# Mutating an antibody Fv against a Nocardioidaceae DUF2384 protein

Target, a DUF2384 domain-containing protein from Nocardioidaceae: MPVNELAELLRPFWSEEKVCRELALAEHELRDLEAHDDILALPTSDPTPVNIYPVEQFERADGRVRVRPALQAVFRELRATDRWTVAIAALRTAAPELDDRTPLDAARDGVAPERLAAYARRLAAEWR

Starting Fv: VH: QVQLVQSGAEVKKPGASVKLSCKASGYNFTNYHMHWVRQAPGQSLEWLGWIYPKDGNTQYSQKFQDRVTITRDTSARTSYMELSSLRSGDTAVYFCARSLSFLLPGVFEYWGKGTLVTVSS VL: DIQMTQSPDSLAVSLGERATINCKSSQSLYSSLFKRNSLAWYQQKPGQPPKVLIYWASKRHSGVPDRFSASGSGTDFTLTISSLQAADVAVYYCHQGSFSSATFGQGTKVEIK

The site combined a largely hydrophobic helical surface (target L6, L9, W84, T85 and I88), a loop and adjoining helix carrying A94, D100 and D105, and the C-terminal E126, W127 and R128. Binder residues are labelled VH or VL, and numbering is sequential along each chain.

Structures and outcomes alike were computed rather than measured, with binding judged by scoring predicted interfaces. Each round tested one mutation on the running best and compared the two.

## CDR-H1 and CDR-H3

In round 1, VH N28H left predicted binding about the same and was not kept. Histidine lay against target D100 as asparagine had, suggesting that either polar side chain could serve there.

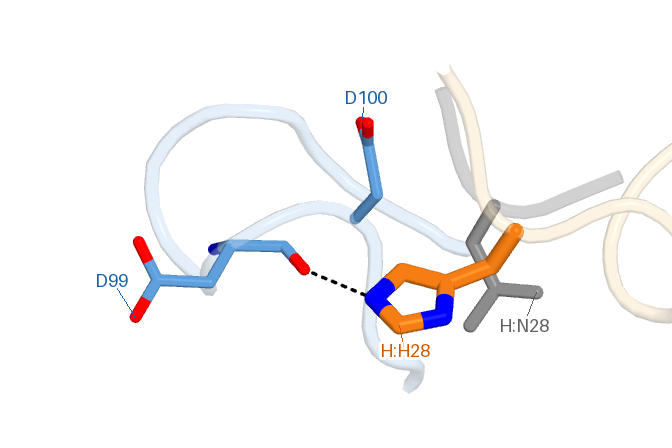
VH N28H beside target D99 and D100, with the old side chain in gray, the new one in orange and target residues in blue. In every panel, a dashed line is a polar contact in that particular model; only those that persist from model to model count as bonds in the text.

VH F102M, in round 2, was predicted to impair binding. The phenylalanine had rested against target L9, I88, R92 and T93, whereas the methionine variant could not be placed with confidence. A flexible chain probably filled this surface less well than a broad, rigid ring.

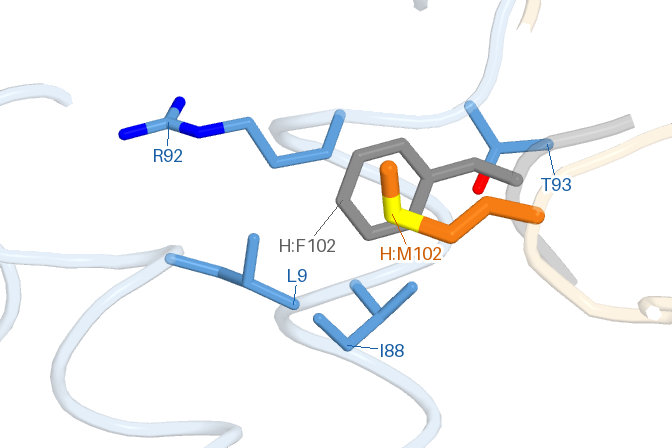
VH F102M with target L9, I88, R92 and T93.

Round 3 tested VH Y32S, a poorer predicted binder, so the starting design remained the running best. Tyrosine had packed against target A94 and D100 and hydrogen-bonded to D100. Serine gave no reliable pose, perhaps because it retained a hydroxyl without the ring's reach or packing surface.

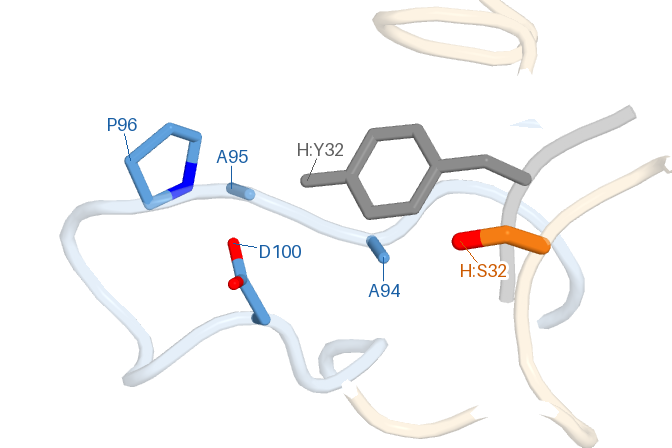
VH Y32S with target A94, A95, P96 and D100.

## CDR-L1 near target T85

In round 4, VL F34I outperformed the starting design in silico and became the running best. Phenylalanine had packed against target T85, which isoleucine only grazed. Meanwhile, VH L103 exchanged packing on target T93 for T85, VL Y55 gained a hydrogen bond to target E126, and VL R36 lost its bond to that residue's backbone. The benefit may have been indirect, with the smaller side chain letting the interface settle differently.

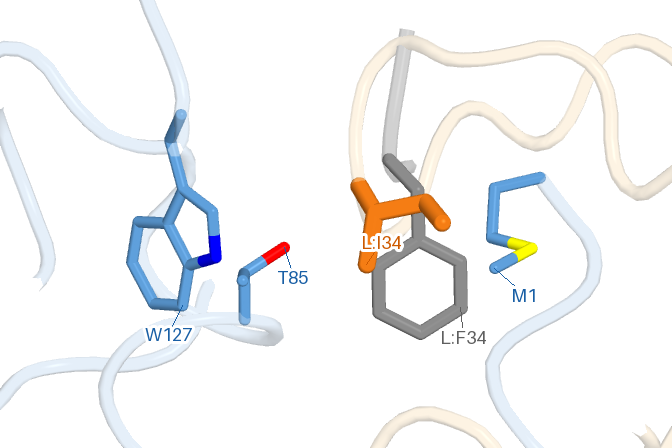
VL F34I with target M1, T85 and W127.

## Around the target's C terminus

VH L100R, in round 5, was predicted to improve binding greatly and was carried forward. This CDR-H3 leucine had made no stable contact with the target, while arginine formed a salt bridge with target E126. VL K59 also gained a hydrogen bond to the backbone of target R128. The long, positive side chain apparently put an idle position within reach of a carboxylate.

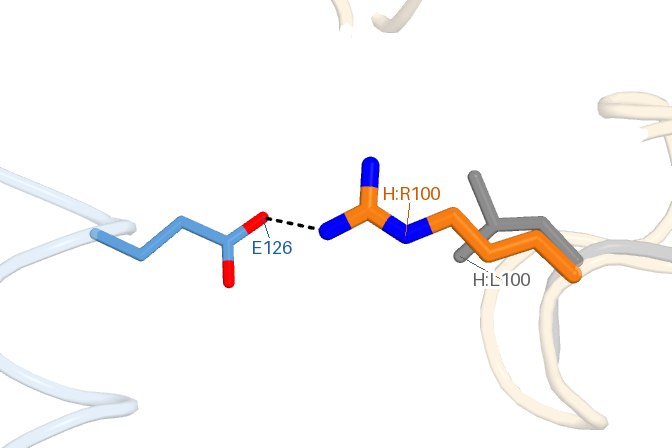
VH L100R with target E126.

In round 6, VH R100S was inferior by the score. Serine, short and uncharged, lost the salt bridge to target E126 and found no lasting partner. A new bridge between VL R36 and target D82 seemingly did not compensate.

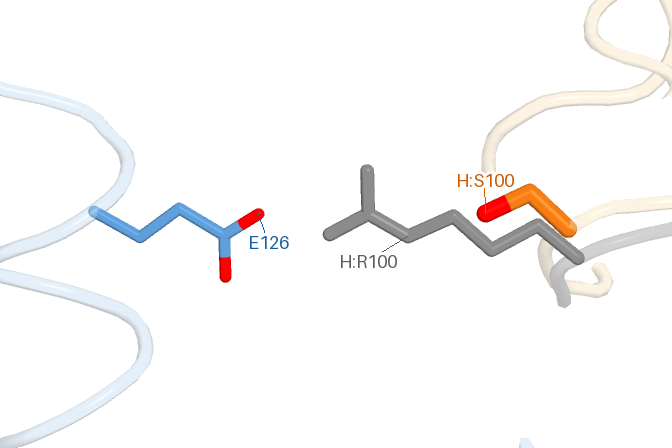
VH R100S with target E126.

VH R100T underperformed by a wide margin in silico in round 7, and arginine was retained. Threonine likewise failed to engage target E126. Together, the leucine, serine and threonine variants suggested a need for charge and reach, although the contacts did not explain why threonine cost more than serine.

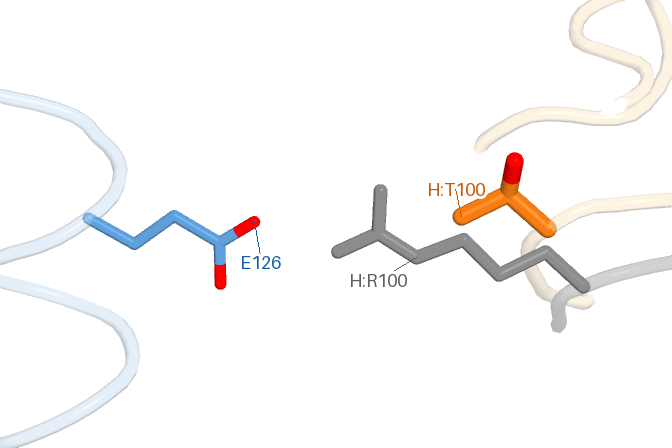
VH R100T with target E126.

Round 8 introduced VL K59Y in CDR-L2, which was comparable by the score and was not adopted. Lysine's hydrogen bonds to the backbone of target E126 and R128 gave way to tyrosine packing against target W127, and VL R36 gained a salt bridge with target D82. The gains and losses may have roughly cancelled.

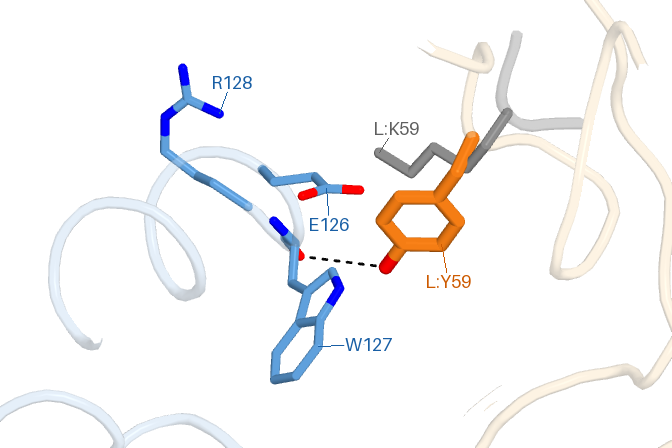
VL K59Y with target E126, W127 and R128.

## CDR-H1 near target D100 and D105

In round 9, VH N31K gave a better predicted binder, which became the running best. Lysine preserved the packing against target A94 and replaced a hydrogen bond to the backbone of target D100 with a salt bridge to target D105. Elsewhere, VL K35 came to rest against target D82. A positive charge plausibly suited the two aspartates facing CDR-H1 better than a neutral amide.

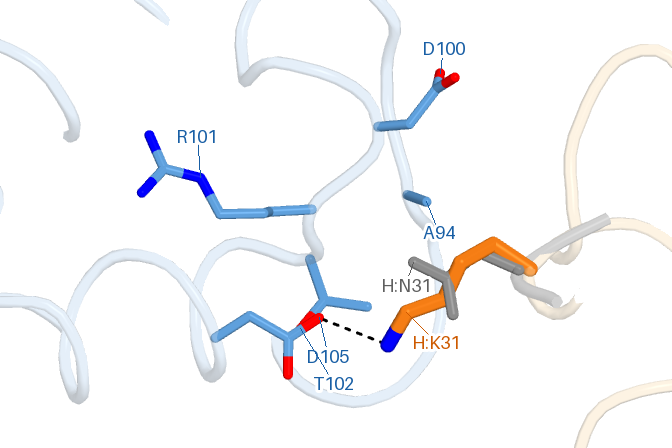
VH N31K with target A94, D100, R101, T102 and D105.

## The VL loops facing target W127 and D82

VL R36N, in round 10, was predicted to impair binding severely. By this stage the CDR-L1 arginine only brushed target W127, and asparagine made no persistent contact. VL S100 lost its hydrogen bond to target E5, VL F99 traded target L6 for M1, and VL L33 gained a backbone hydrogen bond to target T85. The faint direct contact did not explain so large a drop; the lost charge or these rearrangements may have contributed.

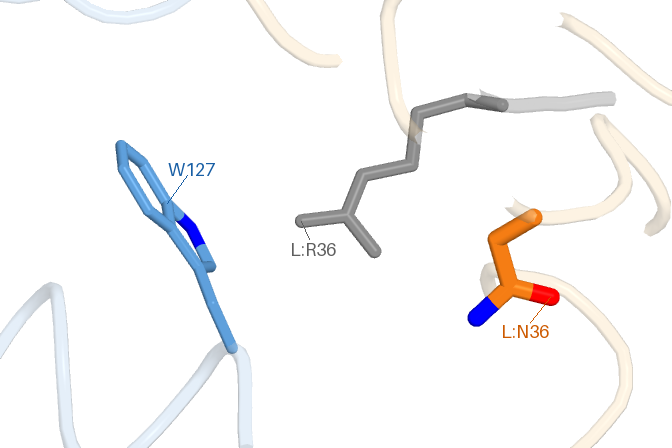
VL R36N with target W127.

In round 11, VL W56V was far inferior by the score. The CDR-L2 tryptophan had lain against target W127, and valine fell out of steady contact. VH R100 also lost its bridge to target E126, and VH L103 lost its packing on target T85 and its backbone hydrogen bond to target T93. VL L33 gained contacts with target T85, and VL R36 bonded to the E126 backbone. The large indole may therefore have helped to position CDR-H3 as well as covering W127.

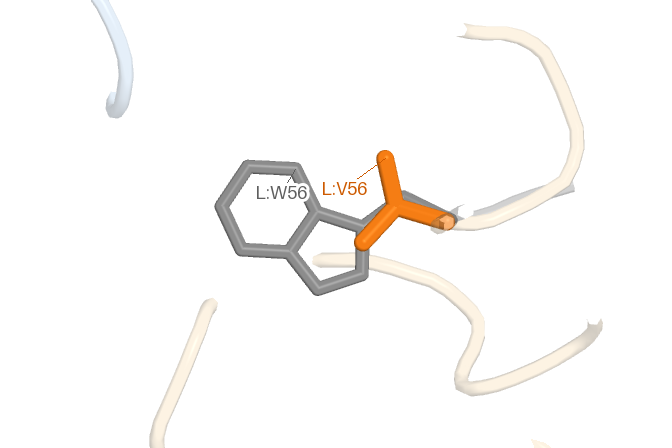
VL W56V, with the old binder laid onto the new pose and no target residue near enough to be drawn.

Round 12 tested VL W56K, a much poorer predicted binder. Lysine hydrogen-bonded to the backbone of target E126 instead of packing against W127, and the pose shifted. VH L103 lost the same contacts as with valine, and VL K59 lost its bond to the backbone of target R128. Neither a small hydrophobic residue nor a long cation replaced tryptophan, which pointed to a need for its aromatic surface.

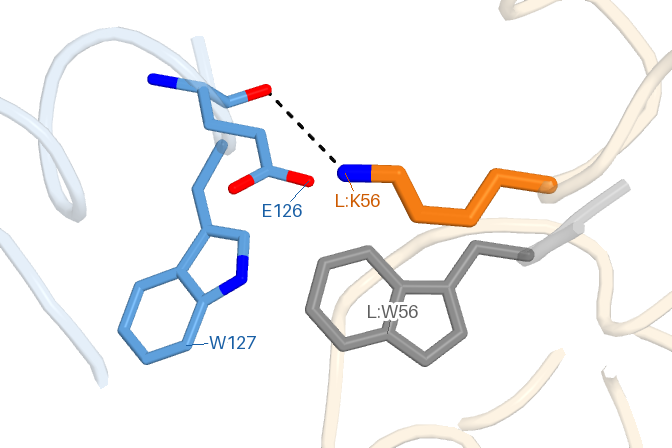
VL W56K with target E126 and W127.

VL K35Y, in round 13, underperformed sharply in silico. Tyrosine packed against target D82 as the CDR-L1 lysine had, and VL R36 gained a hydrogen bond to the backbone of target W127, so the contacts offered no clear explanation. Removing a positive charge beside an aspartate was one possible cause, although lysine had formed no salt bridge there.

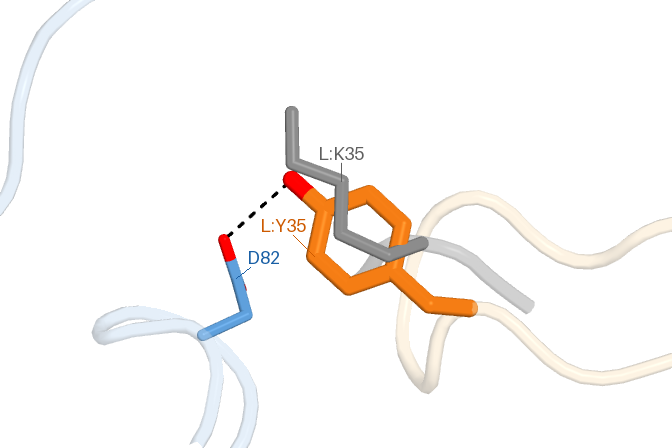
VL K35Y with target D82.

## The VH loops around target T93 and A94

In round 14, VH L103V was predicted to impair binding greatly. The CDR-H3 leucine had nestled among target T85, I88, T93 and W127, with a backbone hydrogen bond to T93. The valine variant yielded no dependable complex. Being shorter and branched nearer the backbone, valine probably could not span these residues.

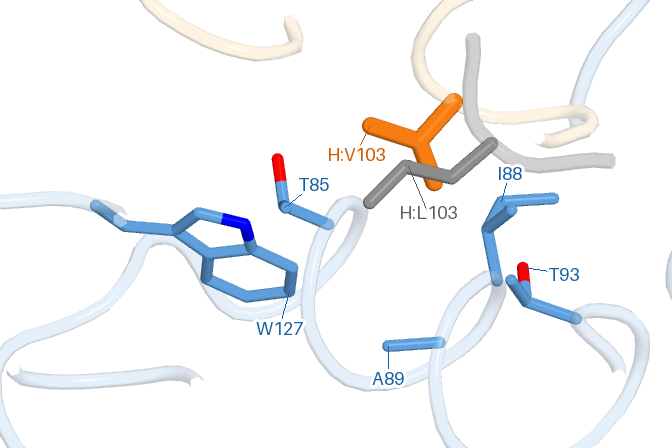
VH L103V with target T85, I88, A89, T93 and W127.

VH Y32N was a far poorer predicted binder in round 15. Tyrosine had still been packing against target A94 and D100 and hydrogen-bonding to D100, and with asparagine the placement of the Fv became uncertain. As with serine, a small polar group appeared unable to stand in for the ring.

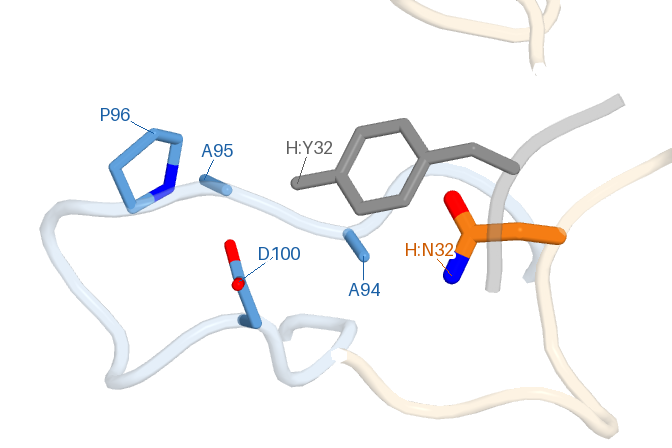
VH Y32N with target A94, A95, P96 and D100.

## The VL framework beside target E126

In round 16, VL Y55R was greatly inferior by the score and was discarded. The framework tyrosine had hydrogen-bonded to target E126, and the arginine variant had no well-defined binding mode. The cause thus remained unclear, but a nearby glutamate was evidently not enough to make a positive charge favorable.

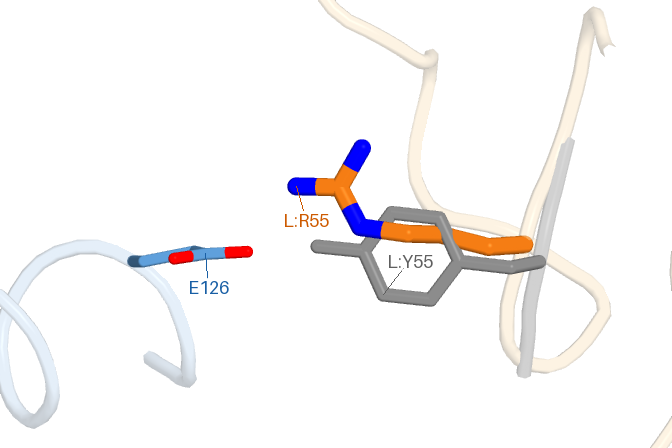
VL Y55R with target E126, the variant laid onto the earlier design's pose.

## The interface as a whole

The overall best design was that of round 9, combining VH N31K/L100R with VL F34I. It was a far better predicted binder than the starting Fv, and its interface was modelled with confidence.

Final Fv: VH: QVQLVQSGAEVKKPGASVKLSCKASGYNFTKYHMHWVRQAPGQSLEWLGWIYPKDGNTQYSQKFQDRVTITRDTSARTSYMELSSLRSGDTAVYFCARSRSFLLPGVFEYWGKGTLVTVSS VL: DIQMTQSPDSLAVSLGERATINCKSSQSLYSSLIKRNSLAWYQQKPGQPPKVLIYWASKRHSGVPDRFSASGSGTDFTLTISSLQAADVAVYYCHQGSFSSATFGQGTKVEIK

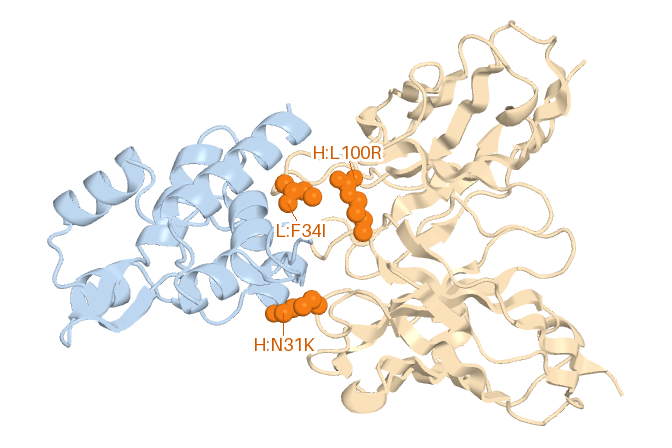
The whole final complex, with the target in pale blue, the binder in pale orange and the side chains that differ from the start as orange spheres.

The predictions favored large hydrophobic and aromatic side chains to carry the interface: VH F102 and L103 around target I88 and T93, VH Y32 against target A94 and D100, and VL W56 against target W127. They also favored long, positive side chains able to reach carboxylates, namely VH R100 for target E126 and VH K31 for target D105. Isoleucine was preferred to phenylalanine at VL 34, while VH 28 and VL 59 each tolerated the one alternative tried.

By the same predictions, a binder for this target should avoid trimming those packing residues or removing their rings. It should also avoid neutral replacements like those tried at VH R100, VL K35 and VL R36, and keep the hydrogen-bonding tyrosine at VL 55 rather than add another arginine beside target E126.